The starting design is a 66-residue minibinder that lies against the damage-inducible protein DinB from Chloroflexota, mainly through its first helix.

Target sequence: MNASAIQTLFDYHYAMYDRIWESAQTLSAEQFVAKGDYSLRSVRNQLLHVIEVDNRWLARLQYLPLPDLLEENVFPDQATLRPTWDAIRSDVLAYTRDLPDGDLAEIVELDFPQRGGKQSSLRWQILLHVVNHGTDHRAQILARLHELGAPTLEQDLILHLWAATPSVPPTSQGEASLDRLCWQVED

Starting design: SLSSPSRAARKRQKRWKKQIKVQKLLFQLKNTGDGGEQEDIKKQIQALLDDDDDNSAAMAVVAANQ

Modelled complex:
């Protein structure tokens, strides 16, 4: 695992959440905060959960005290939550951009009193968990958005990677696969 | 040896605490009808924004609540 790979995964993580935000912007404020059937979290609560977890992991990675939990009622609509989302996104991306390769294998000491107390993980393993956790919740948010009738956008990692990698120009003899160029429609 | 936060990490957390404090004050402002209380809350927000720190995130919160 190297810093470039971690940066790529975090660019994907927040780029796909930008697409979630496009879909969430189509909702009324009432739909945004409405819980689903059978105690499913609202779109607002899922987005708040994801960004709060990202922020708390960032604090652990930086040896800072954990920030206080966020109160959902402070965020009654998309406009009130988006600046908080953007600030944490920016801080996490700056952290990954500045991360040296040599730091990725460092052991980070963790304290989880409700999960067996003291733990440790490699820095890159924690970063991988943040992306994986975000992917799990993104799937749950997509399901809720679909229930609410919001349009949804493509989420596949491999399509993001093909669009982010400089394409090999097609050669004159049909040599290069044009399929990769066609996938850039996701702009 | 003990791991400690960098200067940049400490600045980030200070900025975050201010942003959340502003967000909570704006929520309280919308939920009070008393003019004296509203003015006190506005003064608290202004005091948080008048320092030398990077206030771009806190100012984005204010703009989003207008």
């Amino acid at each position: 695992m190297n810093a470039s790979a971690i940066q790529t995964l975090f660019d994907y993580h927040y780029a796909m959440y930008d697409r979630i935000w496009e879909s969430a912007q189509t909702l009324s404020a009432e739909q945004f905060v409405a819980k689903g059937d059978y105690s499913l979290r609202s779109v607002r609560n899922q987005l708040l959960h994801v960004i709060e977890v990202d922020n708390r992991w960032l604090a652990r990675l930086q040896y800072l005290p954990l920030p206080d939990l966020l109160e959902e009622n402070v965020f009654p609509d998309q406009a009130t939550l988006r600046p908080t989302w953007d600030a944490i996104r920016s801080d996490v991306l700056a952290y990954t951009r500045d991360l040296p390769d040599g730091d990725l294998a460092e052991i980070v000491e963790l304290d989880f009193p409700q999960r067996g107390g003291k733990q440790s993980s490699l820095r890159w393993q924690i970063l991988l968990h943040v992306v994986n956790h975000g992917t799990d919740h993104r799937a749950q948010i997509l399901a809720r958005l679909h229930e609410l009738g919001a349009p949804t956008l493509e989420q596949d990692l491999i399509l993001h990677l093909w669009a982010a990698t400089p394409s090999v120009p097609p050669t004159s003899q049909g040599e290069a696969s044009l399929d990769r160029l066609c996938w850039q429609v996701e702009d | 040896s003990l791991s400690s936060p960098s200067r940049a990490a400490r600045k980030r957390q200070k900025r975050w605490k201010k942003q959340i404090k502003v967000q909570k004050l704006l929520f309280q402002l919308k939920n009070t009808g008393d003019g004296g209380e509203q003015e006190d809350i506005k003064k608290q927000i202004q005091a948080l924004l008048d320092d030398d720190d990077d206030n771009s995130a806190a100012m984005a919160v204010v703009a989003a609540n207008q």

The binder's N-terminal loop rests on target Tyr63 and Leu64. Along helix 1, Arg12 and Arg15 form salt bridges with target Asp91, Trp16 and Ile20 meet the patch around target Leu70, and Phe27 reaches target Asn73 and Val74. Helix 3 touches target Pro83 through Ala64. All structures and shifts in binding described here are computed, not measured. Each mutant is compared with the reference, the best design up to that point, and changes are always in the binder.

The first mutant is Arg10→Asn/Phe27→Leu. Arg10 only grazes target Leu64, while Phe27 lies against target Asn73 and Val74. The calculation disfavors the pair. Asn10 remains peripheral, Leu27 keeps Val74 but loses Asn73, and binder Ala64 leaves target Pro83. Leucine may cover this surface less well than a ring, though the two changes cannot be separated.

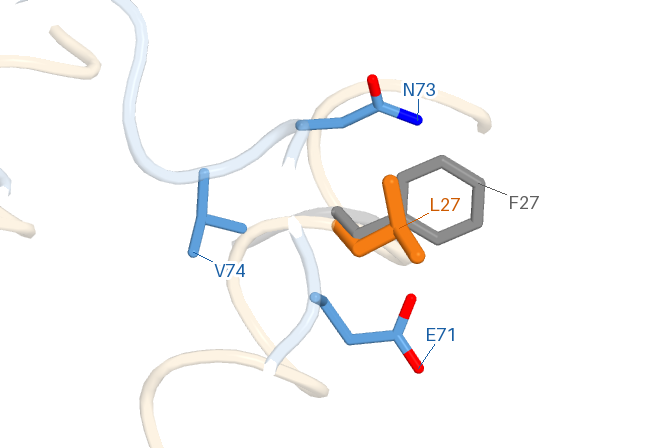
Phe27→Leu near target Glu71, Asn73 and Val74, with the old binder laid onto the new pose, the old side chain in gray, the new one in orange and target residues in blue. Only one of the repeated predictions is pictured each time, with dashes for its possible hydrogen bonds; the discussion ignores those that don't recur across predictions.

Ser4→His/Trp16→Phe alters a loop residue that brushes target Gln62 and Tyr63, and a helix 1 ring that sits on target Leu70, Thr84 and Ile88. This mutant is favored by the calculation and becomes the reference. His4 is as marginal as the serine, and Phe16 keeps Thr84 and Ile88 while giving up Leu70. A smaller ring might fit more comfortably, but the contacts show no clear gain, and neither change is tested alone.

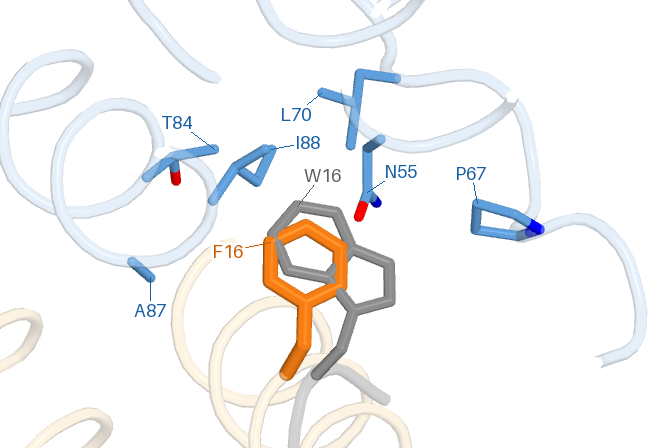
Trp16→Phe among target Asn55, Pro67, Leu70, Thr84, Ala87 and Ile88.

Ala57→Phe enlarges a helix 3 residue that has no lasting contact with the target. The calculation favors it, and it is carried forward. The new ring settles on target Ala87, which binder Phe16 now touches too. Binder Arg12 reaches target Ala94, and binder Gln23 trades target Phe75 for a hydrogen bond to the Thr80 backbone. The ring probably helps by covering nonpolar surface that alanine cannot reach.

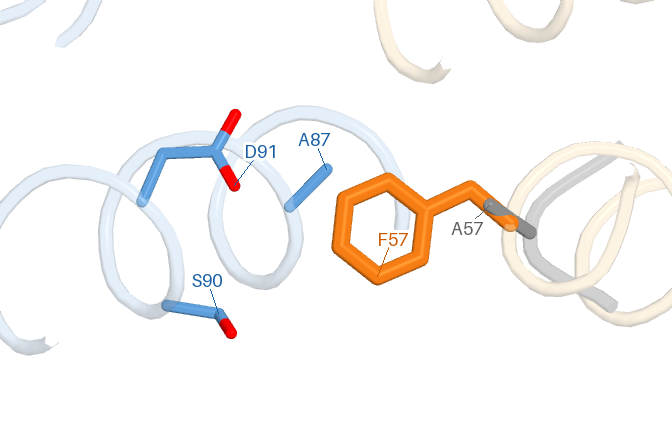
Ala57→Phe beside target Ala87, Ser90 and Asp91.

Arg15→Tyr replaces a helix 1 residue that forms a salt bridge with target Asp91. It is strongly disfavored. Tyr15 finds no stable partner, and neighboring contacts with target Ala87 and Ala94 disappear. A neutral ring cannot balance the aspartate's charge, which likely accounts for much of the penalty.

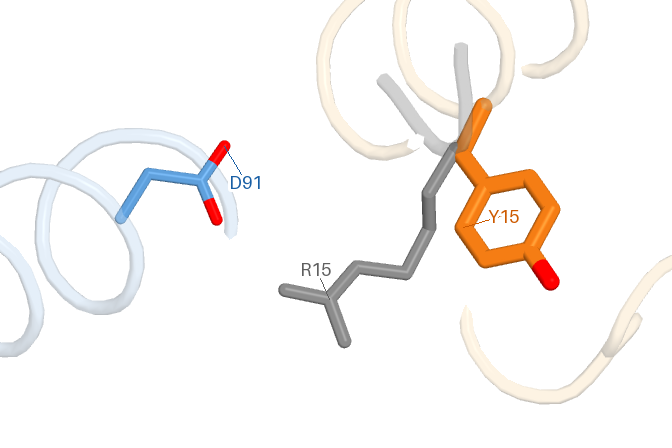
Arg15→Tyr next to target Asp91.

In Arg15→Lys/Phe57→Ser, the residues replaced are the partner of target Asp91 and the ring on target Ala87. The calculation disfavors the result. Neither new side chain holds on to the target. Lysine keeps the charge but not the salt bridge, perhaps because it lacks arginine's reach and forked hydrogen-bonding tip. Serine is small and polar, so either change could contribute.

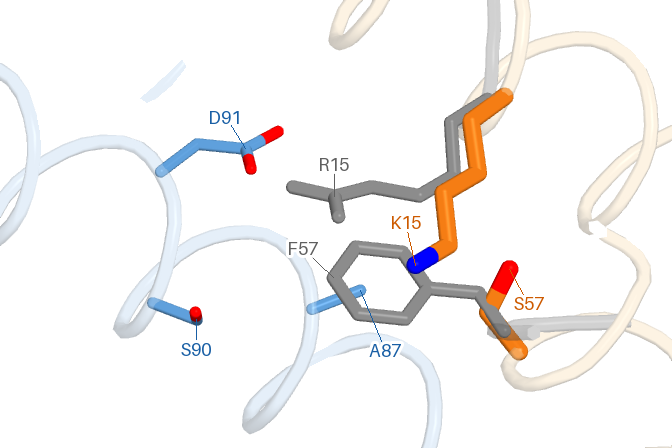
Phe57→Ser and Arg15→Lys near target Ala87, Ser90 and Asp91.

Ile20→Met changes the helix 1 side chain resting on target Leu70. The calculation is essentially indifferent, so the reference stands. Met20 keeps Leu70 and extends to target Phe75 with no net benefit, suggesting that either hydrophobic residue serves here.

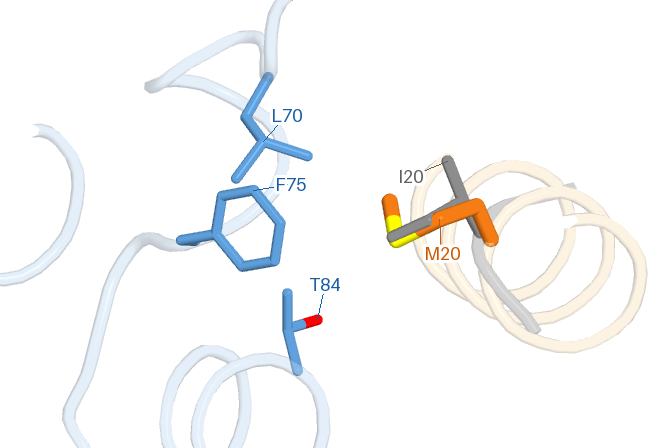
Ile20→Met with target Leu70, Phe75 and Thr84.

Arg10→Trp/Lys24→Tyr puts aromatic rings at two helix 1 positions that merely skim target Leu64 and Val74, respectively. This combination is disfavored. Trp10 lies on target Leu64 and Pro65, while Tyr24 contacts target Glu71 and Val74 and hydrogen-bonds to the Glu71 backbone. However, binder Phe16 loses target Ala87, and binder Gln23 loses its hydrogen bonds to target Thr80 and Thr84. The added bulk at the rim may shift the helix at the expense of the center.

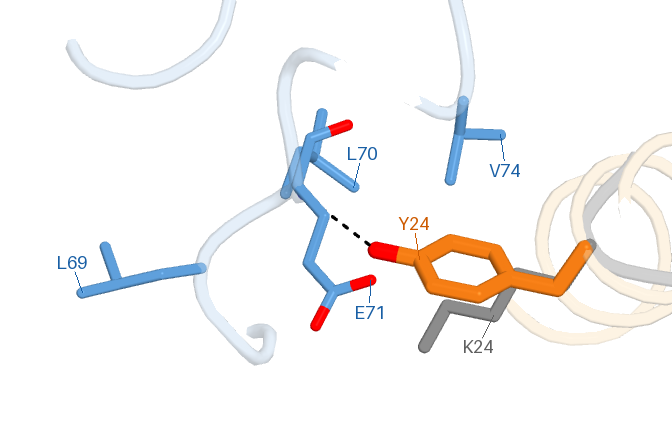
Lys24→Tyr beside target Leu69, Leu70, Glu71 and Val74.

Phe27→Tyr adds a hydroxyl to the ring on target Asn73 and Val74. Predicted binding is about the same, and phenylalanine stays. Tyr27 keeps both partners, and binder Val61 picks up target Pro83. The ring appears to do the work, with the hydroxyl simply tolerated.

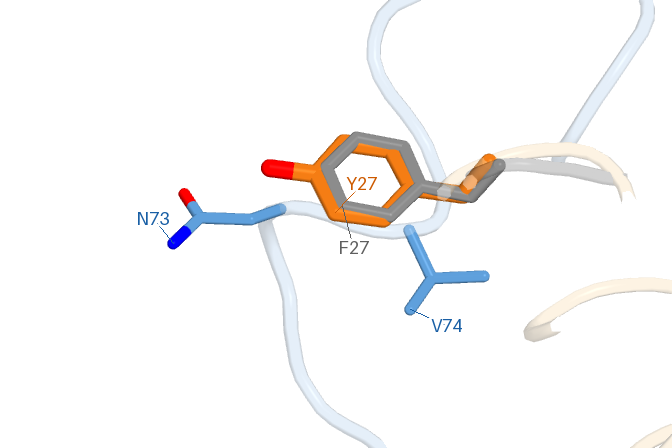
Phe27→Tyr against target Asn73 and Val74.

Next comes Ser1→Asn/Gln13→Met. The Ser1 backbone hydrogen-bonds to target Glu106, while Gln13, in helix 1, leans on target Leu64 and hydrogen-bonds to the Pro65 backbone. The calculation disfavors this mutant. Asn1 makes no consistent contact, Met13 touches target Leu64 and Pro67, and binder Phe16 slips off target Thr84 and Ala87. Methionine cannot replace the amide's hydrogen bond, a plausible cost, although the terminal change may share the blame.

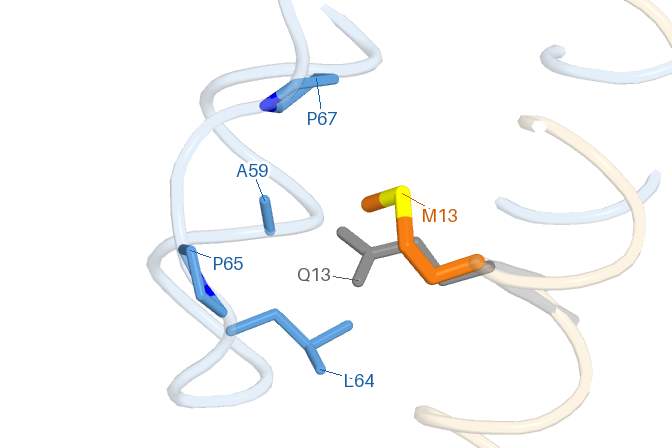
Gln13→Met near target Ala59, Leu64, Pro65 and Pro67.

His4→Glu places a negative charge at the loop position that brushes target Gln62 and Tyr63. It is neither favored nor disfavored, and histidine is retained. Glu4 touches those residues just as lightly, probably leaving its charge mostly in solvent.

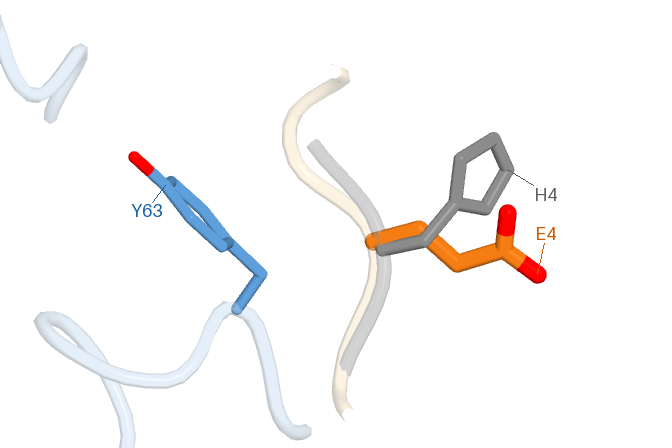
His4→Glu beside target Tyr63.

Arg12→Ile/Gln23→Asn alters two polar residues of helix 1. Arg12 hydrogen-bonds to target Gln62 and lies along Asp91 and Ala94, while Gln23 hydrogen-bonds to target Thr84 and the Thr80 backbone. The calculation disfavors the pair heavily. No reliable binding arrangement emerges, so new contacts cannot be read. Isoleucine has no polar tip and asparagine is shorter than glutamine, so both attachments may be compromised.

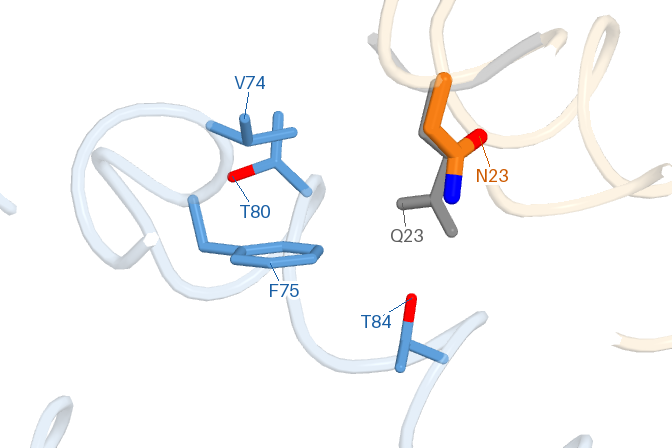
Gln23→Asn near target Val74, Phe75, Thr80 and Thr84, with the mutant laid onto the earlier design's pose.

Arg12→Phe changes that arginine alone, at its site between target Gln62, Asp91 and Ala94. It is disfavored by a wide margin. Phe12 still lies on Asp91 and Ala94, but the hydrogen bond to Gln62 is gone, and binder Phe16 loses target Thr84 and Ala87. Filling the space is apparently not enough. The site seems to need a hydrogen-bond donor with a positive charge near the aspartate, which isoleucine also lacks.

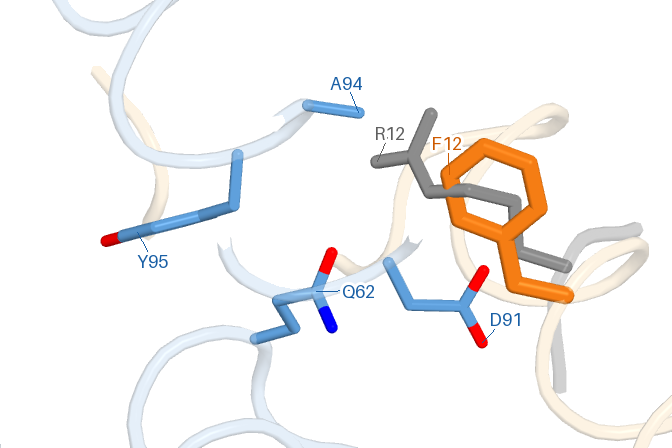
Arg12→Phe among target Gln62, Asp91, Ala94 and Tyr95.

His4→Lys puts a positive charge at the loop position just touching target Gln62 and Tyr63. The calculation sees little difference, and the reference is unchanged. Lys4 stays at the fringe. With histidine, glutamate and lysine all equivalent, charge here appears unimportant.

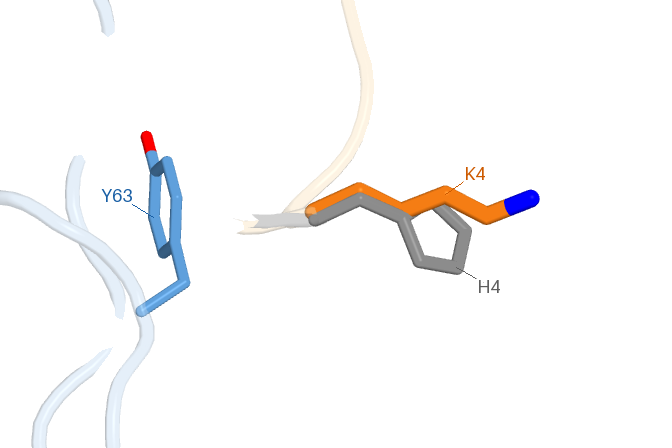
His4→Lys beside target Tyr63.

Gln19→Gly removes a helix 1 side chain that hydrogen-bonds to the backbone of target Pro83. The change is favored by the calculation and joins the reference. Gly19 has no persistent contact of its own, but binder Phe57 now extends onto Pro83. Binder Gln23 moves from the target's Thr80 backbone to its Val74 backbone and regains Phe75, while binder Arg12 and Phe16 release target Ala94 and Ala87, respectively. Glycine usually destabilizes a helix, so the benefit may come from making room for neighbors such as Phe57.

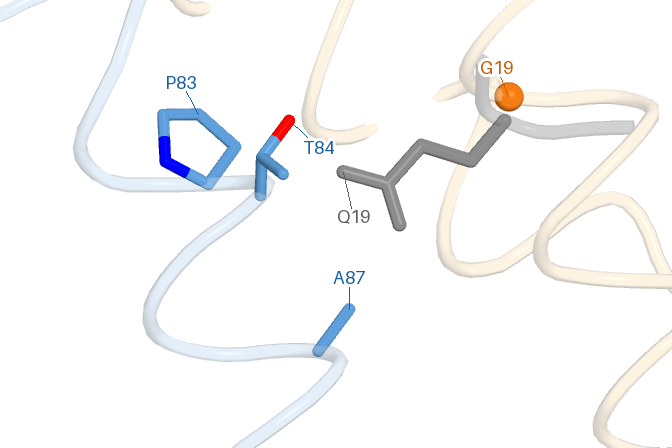
Gln19→Gly facing target Pro83, Thr84 and Ala87.

Phe57→Leu/Ala64→Phe moves the aromatic bulk along helix 3. Phe57 covers target Pro83, Thr84 and Ala87, and Ala64 touches Pro83. The calculation strongly disfavors the mutant. Leu57 loses hold of the target, Phe64 lands on target Thr80, and the salt bridge from binder Arg15 to target Asp91 breaks. Losing the ring at 57, crowding at 64, or both could be unseating the binder.

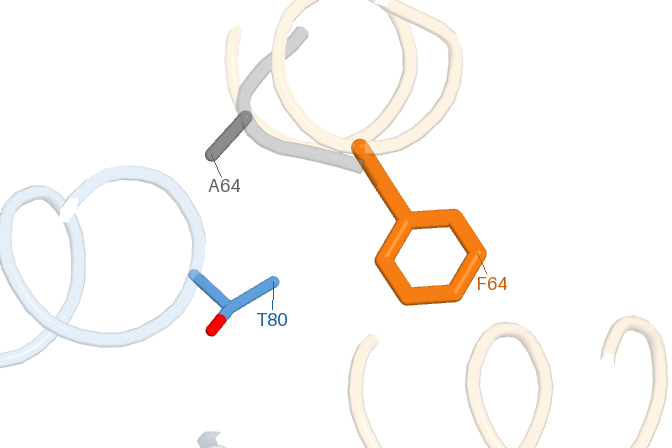
Ala64→Phe near target Thr80, with the old binder laid onto the new pose.

The best design overall is Ser4→His/Trp16→Phe/Gln19→Gly/Ala57→Phe. The calculation favors it greatly over the start, and its interface is modelled with confidence.

Final design: SLSHPSRAARKRQKRFKKGIKVQKLLFQLKNTGDGGEQEDIKKQIQALLDDDDDNSFAMAVVAANQ

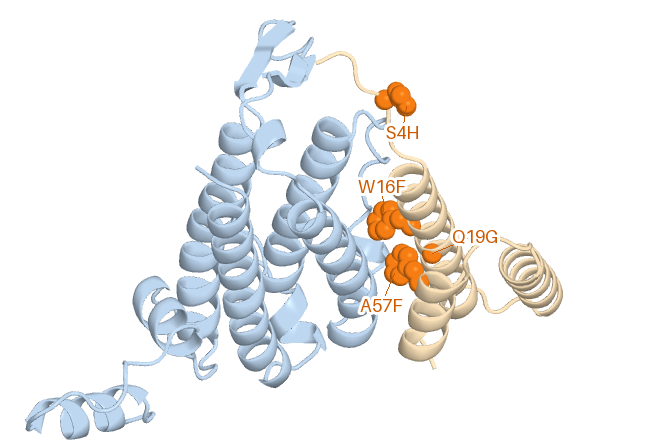
The whole final complex, with the target in pale blue, the binder in pale orange and the side chains that differ from the start as orange spheres.

Against this target, the predictions favor arginines at binder positions 12 and 15, engaging target Gln62 and Asp91. Beside them, they favor a nonpolar center: Phe16 on target Thr84 and Ile88, isoleucine or methionine at 20 on target Leu70, and Phe57 across target Pro83, Thr84 and Ala87, with glycine at 19 leaving room. Phenylalanine or tyrosine suits position 27, over target Asn73 and Val74, and position 4 accepts either charge. The glutamines at 13 and 23, which hydrogen-bond to the target's backbone, and the small Ala64 seem worth keeping, though each is changed only in combination. The clearest thing to avoid is an uncharged ring in place of either arginine. Mutants that shrink Phe57 or add large rings at the rim are also disfavored, even when they gain contacts.